# Redesigning a minibinder against an archaeal chorismate mutase domain

The target was a chorismate mutase domain-containing protein from a Candidatus Bathyarchaeota archaeon: MYILSGGEVLTQNSELESLRREISAVTFEILDLCKKRLDIARRIAMIKLRANLPIEDPRIERDLKRGVIALCRERNLHEDFCDALLGLLIKESKRVQKEVMEHAYAQREAD

The starting design was a 72-residue minibinder: SRAEENLAVLRRFRRFVEENPEFAPFYMPRMLRFILRYYRAVRAGSGEAEEVLRQMSPEEREVLLAFMRYLQ

Computed backbone of the complex, before any changes:
């Protein structure tokens, strides 16, 4: 970035650096929420294990998708972005829940 | 180890279900237990394999047979 006015350019560079730090902090918060979401998914998997329930529940998944898309519209987010993000979150939650269940039964049936 | 063998079989079942989504409802504790009991019984040459099949529903047997073919 080239200087157009010393004071304005320095202020713009400082503001840009501050905004970059803010984006980084928000990105880390998103990852912390992803971890929290997966920890909840592990607790759900333990309940499913005890209750003899399938990991996948298409009705719950459809209901979640409807709610997320409605919120996406309310927040003026692009629907394709929300759909892609939810898809990633669900895929990782399913993977983690299946790992919980398969590790539990792999060990249980070895004993 | 036995636990490692069990885990390997169940991870193949996870992949099988991922490739055959119509069987997704069968990724559940009851089915995982049937798979491991059947697998162990067949390897041991045990009559328990027939007992496991008798305990299963027709739909569960269909999934098991499809999975056994997938393993080949």
């Amino acid at each position: 970035m080239y200087i157009l006015s010393g004071g304005e350019v320095l202020t713009q560079n400082s503001e840009l650096e501050s905004l970059r730090r803010e984006i980084s902090a928000v990105t880390f918060e998103i990852l912390d929420l992803c971890k929290k979401r997966l920890d909840i998914a592990r607790r759900i998997a333990m309940i499913k294990l005890r209750a003899n329930l399938p990991i996948e529940d298409p009705r719950i998944e459809r209901d979640l998708k409807r709610g997320v898309i409605a919120l996406c519209r309310e927040r003026n987010l692009h629907e394709d972005f929300c759909d892609a993000l939810l898809g990633l979150l669900i895929k990782e939650s399913k993977r983690v829940q299946k790992e919980v269940m398969e590790h539990a039964y792999a060990q249980r049936e070895a004993d | 180890s036995r636990a490692e063998e069990n885990l390997a079989v169940l991870r193949r079942f996870r992949r099988f279900v991922e490739e055959n989504p119509e069987f997704a409802p069968f990724y559940m504790p009851r089915m995982l237990r049937f798979i491991l009991r059947y697998y162990r019984a067949v390897r041991a040459g045990s009559g328990e394999a027939e007992e496991v099949l008798r305990q299963m529903s027709p739909e569960e047997r269909e999934v098991l047979l499809a999975f056994m073919r997938y393993l080949q």

The site comprised a helical stretch of the target, K98 to A110, and a neighbouring helix end and loop, K48 to E56. The binder met it mainly with helix 1, helix 3 and the loop preceding helix 3. Below, residues numbered up to 40 are the binder's, and those from 48 onward are the target's. All structures and binding effects were computed, and none is an experimental finding.

## 1. L10I + Y27E

In helix 1, L10 lay against target E102, while loop residue Y27 touched I55, K98 and M101 and hydrogen-bonded to E102 and the I55 backbone. Predicted affinity decreased sharply from the start, and the binder could not be placed reliably. A carboxylate near E102 may have been repelled.

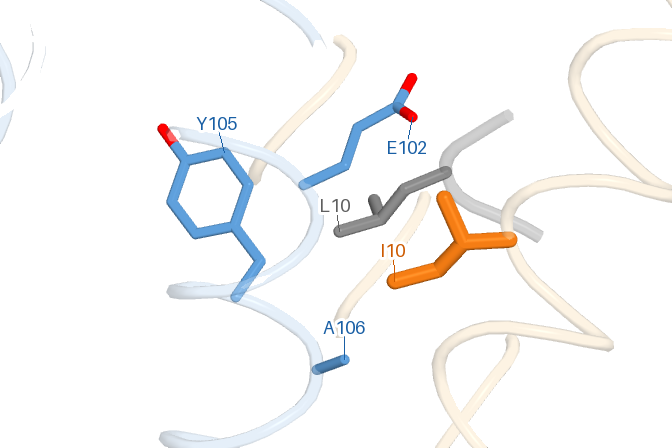
L10I, with the old side chain gray, the new one orange, and target E102, Y105 and A106 blue. In every panel, a dashed line is a polar contact in that particular model; the text follows the consensus of the predictions, so the two can differ.

## 2. R11T + Y27H

R11, in helix 1, formed a salt bridge with target E102, which Y27 also contacted. The variant was a much poorer predicted binder, with no dependable pose. Disturbing both partners of E102 probably loosened the centre of the interface.

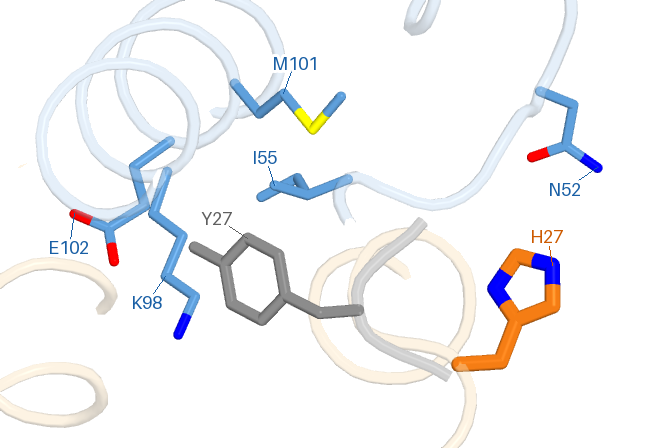
Y27H beside target I55, K98, M101 and E102.

## 3. R14V + R30Q

In helix 1, R14 rested on target K98 and paired with E102; in helix 3, the R30 backbone hydrogen-bonded to N52. Predicted affinity decreased. The pose was uncertain, but valine may have been too short to cover K98 and could not hydrogen-bond to E102.

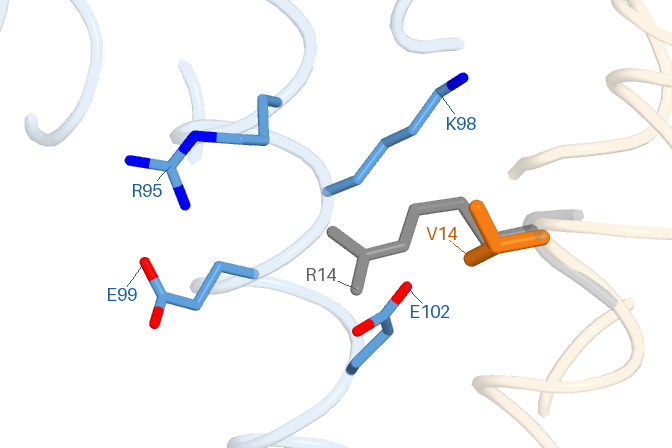
R14V near target K98 and E102.

## 4. E18D + L36N

E18 in helix 1 only grazed target K98, whereas L36 in helix 3 leaned on E109. The result was a poorer predicted binder that lacked a reliable pose. Asparagine may have matched the aliphatic stem of E109 less well than leucine.

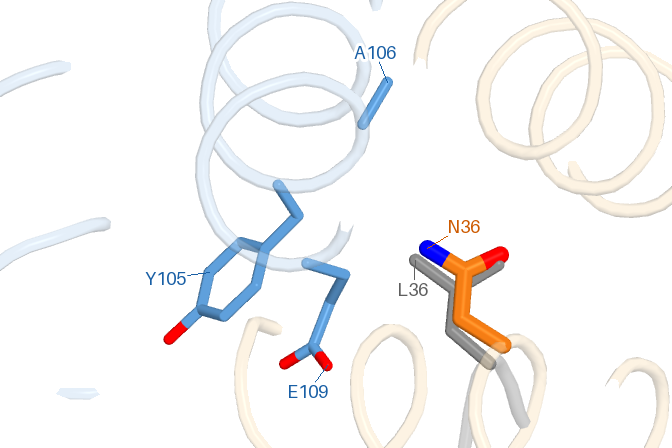
L36N with target Y105, A106 and E109.

## 5. L7M + P29D

L7 in helix 1 sat among target E102, H103 and A106, and P29 began helix 3 against L49, N52, M101 and Y105. Predicted affinity decreased steeply, leaving the placement unresolved. Burying aspartate in a largely nonpolar patch was a likely cost.

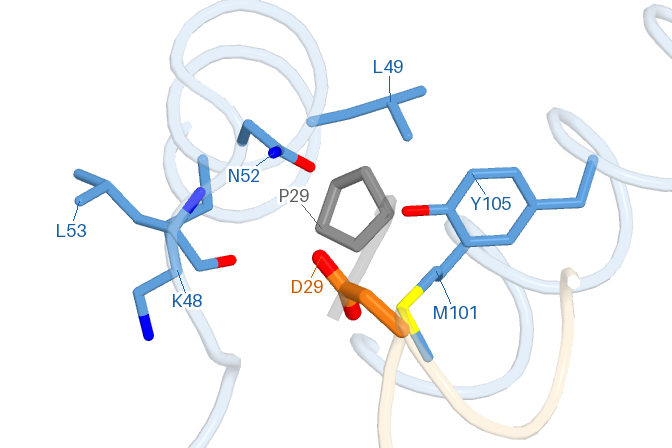
P29D among target L49, N52, M101 and Y105.

## 6. R2Y + L36M

Near the binder's N terminus, R2 touched target A110, next to the L36 contact with E109. This pair made a poorer predicted binder. No trustworthy pose emerged, so contacts could not explain the loss.

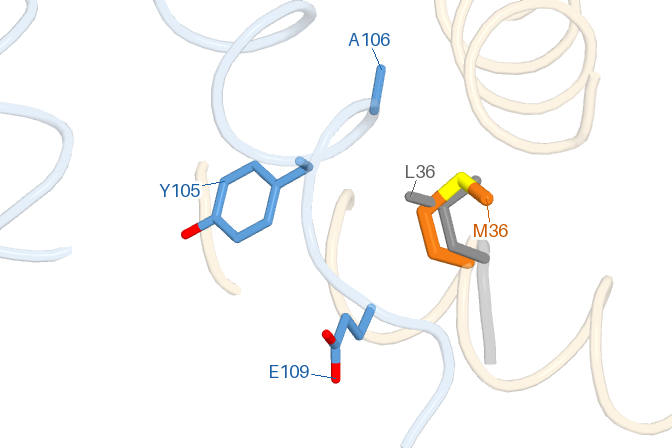
L36M near target Y105, A106 and E109.

## 7. R11F + L36E

These replacements altered the R11 salt bridge to target E102 and the L36 contact with E109. A large decrease in predicted affinity followed, without a settled pose. Removing a positive charge and adding a negative one probably suited these glutamates badly.

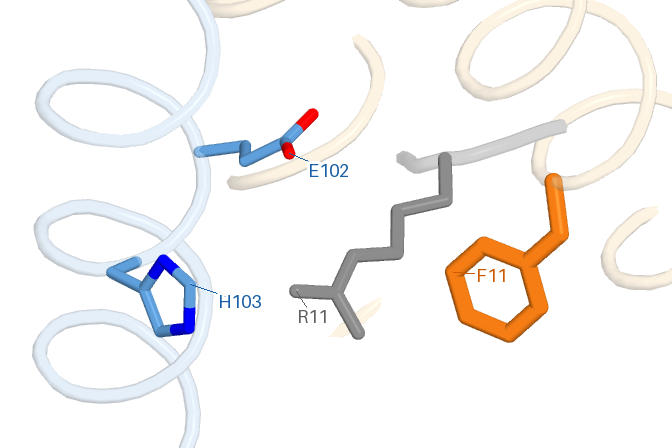
R11F laid onto the earlier design's pose, beside target E102 and H103.

## 8. A3R + R33G

A3 in helix 1 touched target Q107, while R33 in helix 3 lay against Y105 and salt-bridged to E109. Predicted affinity increased, and the variant became the current lead.

R3 hydrogen-bonded to H103 and stretched across A106 and Q107, whereas G33 scarcely reached the target. Elsewhere, R11 gained a hydrogen bond to H103, Y27 settled against E102, and L32 met Y105. Arginine's reach may have outweighed the lost salt bridge, or glycine may have allowed a closer fit.

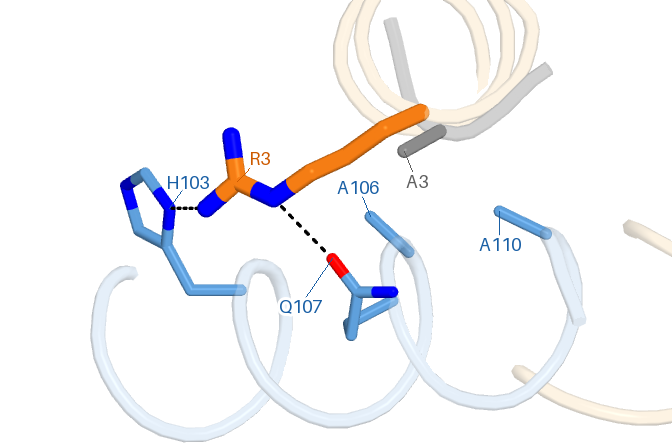
A3R alongside target H103, A106 and Q107.

## 9. L7N + A24F

L7 was seated against target E102, H103 and A106, and A24 in helix 2 had contacted E56 in the starting design. This was a far poorer predicted binder than the current lead, and its position was indeterminate. Asparagine may have weakened nonpolar packing, or phenylalanine may have crowded the target loop.

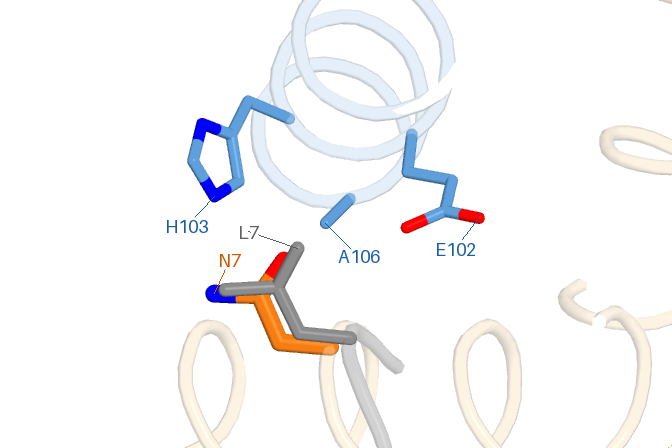
L7N facing target E102, H103 and A106.

## 10. M28R + R30I

Loop residue M28 lay on target N52 and P54, and R30 bonded to N52 through its backbone. The pair gave a better predicted binder and was carried forward.

R28 kept the P54 contact and hydrogen-bonded to the N52 backbone. I30 retained its backbone bond and added packing against N52, while E18 gained a salt bridge to K98. A fuller grip around N52 plausibly helped, although neither replacement was tested alone.

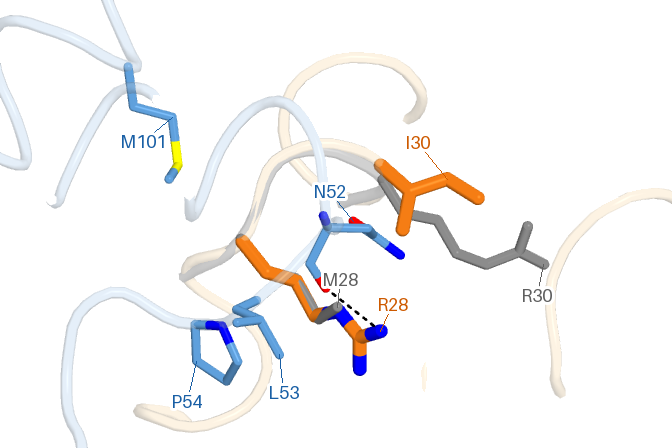
M28R + R30I around target N52, L53 and P54.

## 11. R2V + R3T

R2 touched target A110, and R3 spanned H103, A106 and Q107. Predicted affinity decreased relative to the current lead. V2 still met A110, and T3 touched A106 and hydrogen-bonded to Q107, but the bond from position 3 to H103 was gone. Threonine was probably too short.

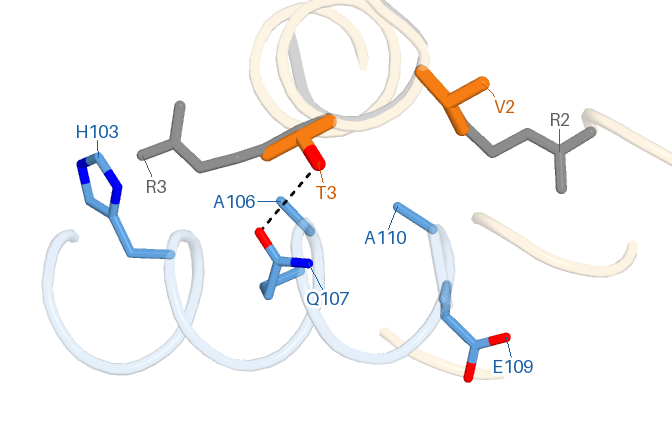
R2V + R3T with target H103, A106, Q107 and A110.

## 12. N6I + P29Y

N6 in helix 1 hydrogen-bonded to the backbone of target A106, and P29 nestled among L49, N52, M101 and Y105. Replacing them produced a poorer predicted binder.

I6 touched A106 and E109 but lost the hydrogen bond. Y29 kept the nonpolar neighbours and made a backbone bond to N52. However, packing of R2 on A110, R3 on Q107 and L32 on Y105 disappeared, suggesting that the new side chains disturbed the fit nearby.

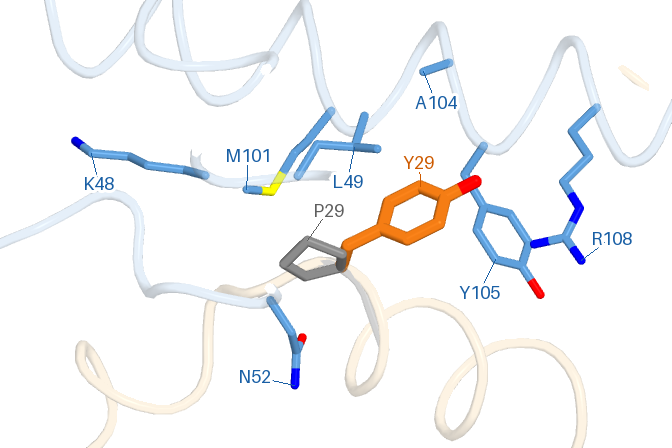
P29Y among target L49, N52, M101 and Y105.

## 13. L7R + P29V

L7 contacted target E102, H103 and A106, while P29 occupied the patch around L49 and M101. Predicted affinity decreased greatly, and no convincing pose remained. Arginine may have fitted leucine's seat poorly, and valine, although nonpolar, lacked proline's backbone constraint.

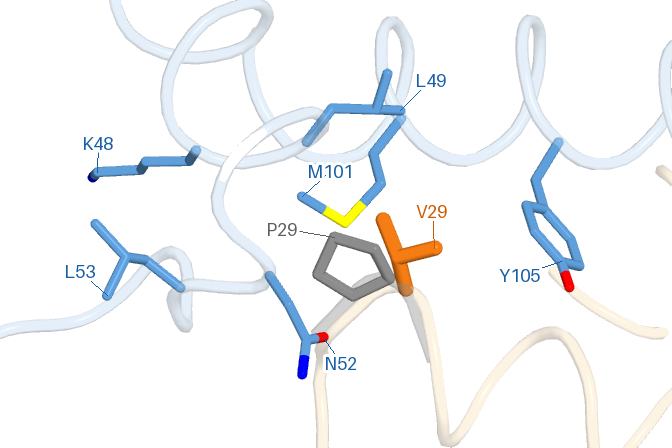
P29V beside target L49, N52, M101 and Y105.

## 14. R2M + L36R

R2 and L36 rested on target A110 and E109, respectively. The variant was a much poorer predicted binder. Arginine could in principle have paired with E109, but there was no reliable pose to show this or to explain the loss.

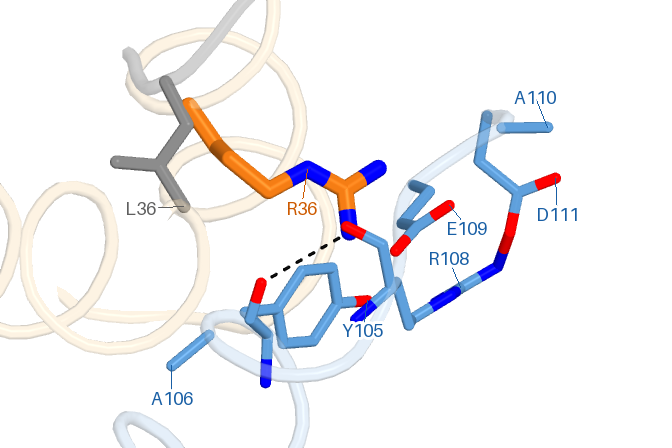
L36R near target Y105, R108 and E109.

## 15. R2M + R14D

R2 met target A110, and R14 lay along K98 while pairing with E102. Predicted affinity decreased substantially, and the pose shifted.

M2 made no lasting contact, and D14 salt-bridged to K98. R3 left H103, A106 and Q107 for E99 and E102. The charge reversal may have drawn helix 1 out of register, so that a new salt bridge came at the expense of established contacts.

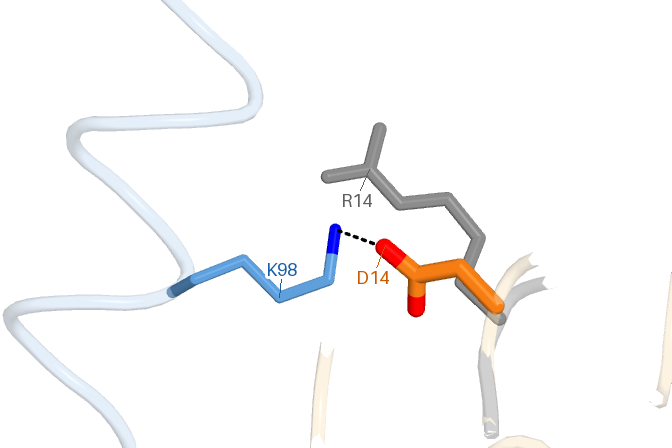
R14D and target K98, with the old binder laid onto the new pose.

## 16. R14W + Y27L

R14 and Y27 both contacted target K98 and E102, and Y27 also met I55 and M101. Predicted affinity increased, making this the current lead.

W14 covered I55 and K98 and hydrogen-bonded to E102, while L27 kept only the packing and backbone bond with I55. P29 gained K48 and I55 but lost Y105, R28 settled against N52, and the E18 salt bridge to K98 disappeared. Tryptophan apparently took over much of tyrosine's role, with leucine perhaps making room, so the benefit may have required both.

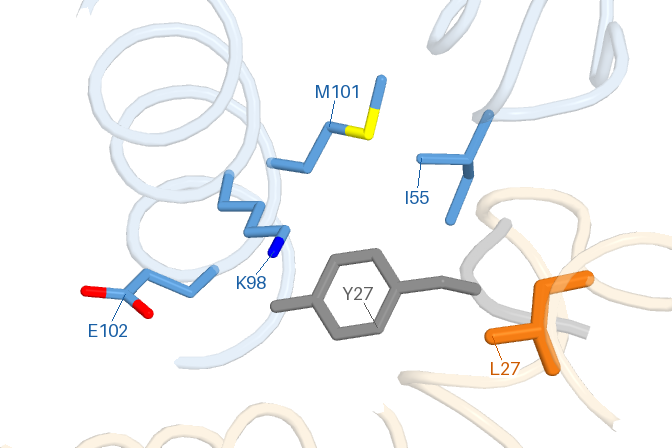
Y27L beside target I55, K98, M101 and E102.

## 17. R3A + L10H

R3 now hydrogen-bonded to target H103 and Q107, and L10 touched E102. This combination was a poorer predicted binder. H10 bonded to the E102 backbone and also reached Y105 and A106, but A3 merely brushed the target. Losing arginine's bonds probably outweighed those gains, though histidine may have carried its own cost.

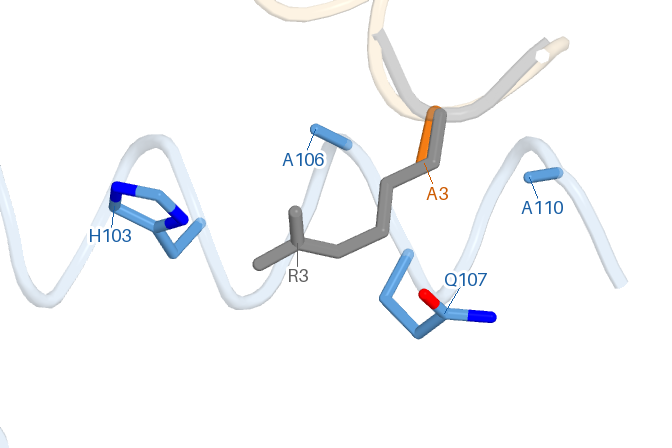
R3A opposite target H103, A106, Q107 and A110.

## 18. L27I + L36F

L27 held target I55 through packing and a backbone bond, and L36 lay on E109. Predicted affinity decreased sharply. Both new residues kept those contacts, but P29 lost K48 and I55, and R37 no longer lay against E109, while P25 gained P58. Altered side-chain shapes may have unsettled the fit, although the contacts did not explain so large a loss.

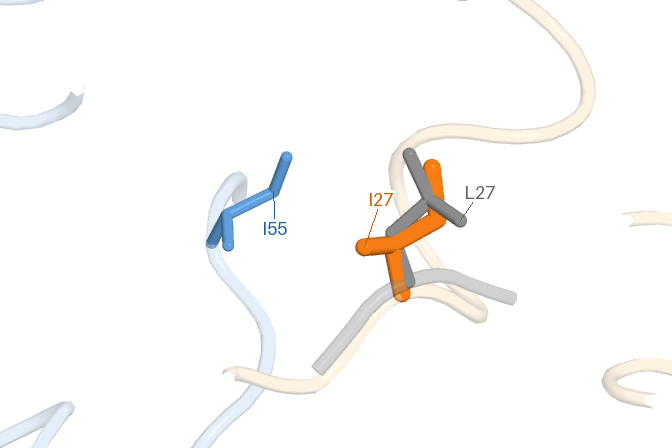
L27I against target I55.

## The best design and what the target wants

The best design came from trial 16 and carried A3R + R14W + Y27L + M28R + R30I + R33G. It was a far better predicted binder than the start, with a confidently modelled interface.

Its sequence was: SRREENLAVLRRFWRFVEENPEFAPFLRPIMLGFILRYYRAVRAGSGEAEEVLRQMSPEEREVLLAFMRYLQ

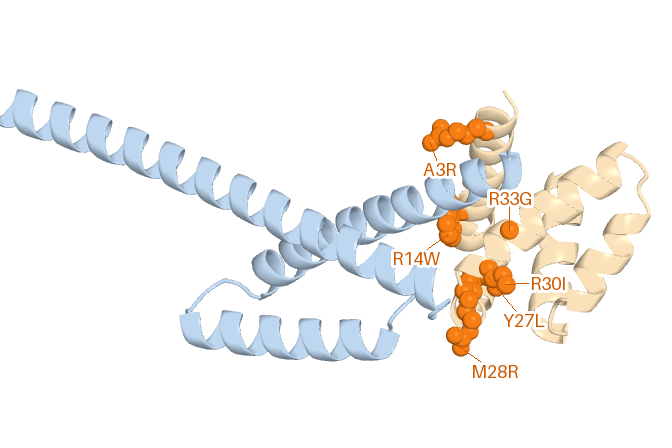
The final complex, with the target pale blue, the binder pale orange and side chains differing from the start as orange spheres.

Along the target helix, the predictions favored a long hydrogen-bond donor at binder position 3 for H103 and Q107, asparagine at 6 for the A106 backbone, leucines at 7 and 10, and arginine at 11 for E102. L32 covered target M101 and Y105, while L36, R37 and R40 held E109.

Toward the target loop, they favored tryptophan at 14 together with leucine at 27 around I55, proline at 29 against L49 and M101, and arginine at 28 with isoleucine at 30 around N52.

They argued against acidic residues at 14, 27, 29 or 36 and against shortening R3. Every variant replacing L7, P29 or L36 was also a poorer predicted binder, even with nonpolar substitutes. Because replacements always came in pairs, these single-position preferences remain inferences.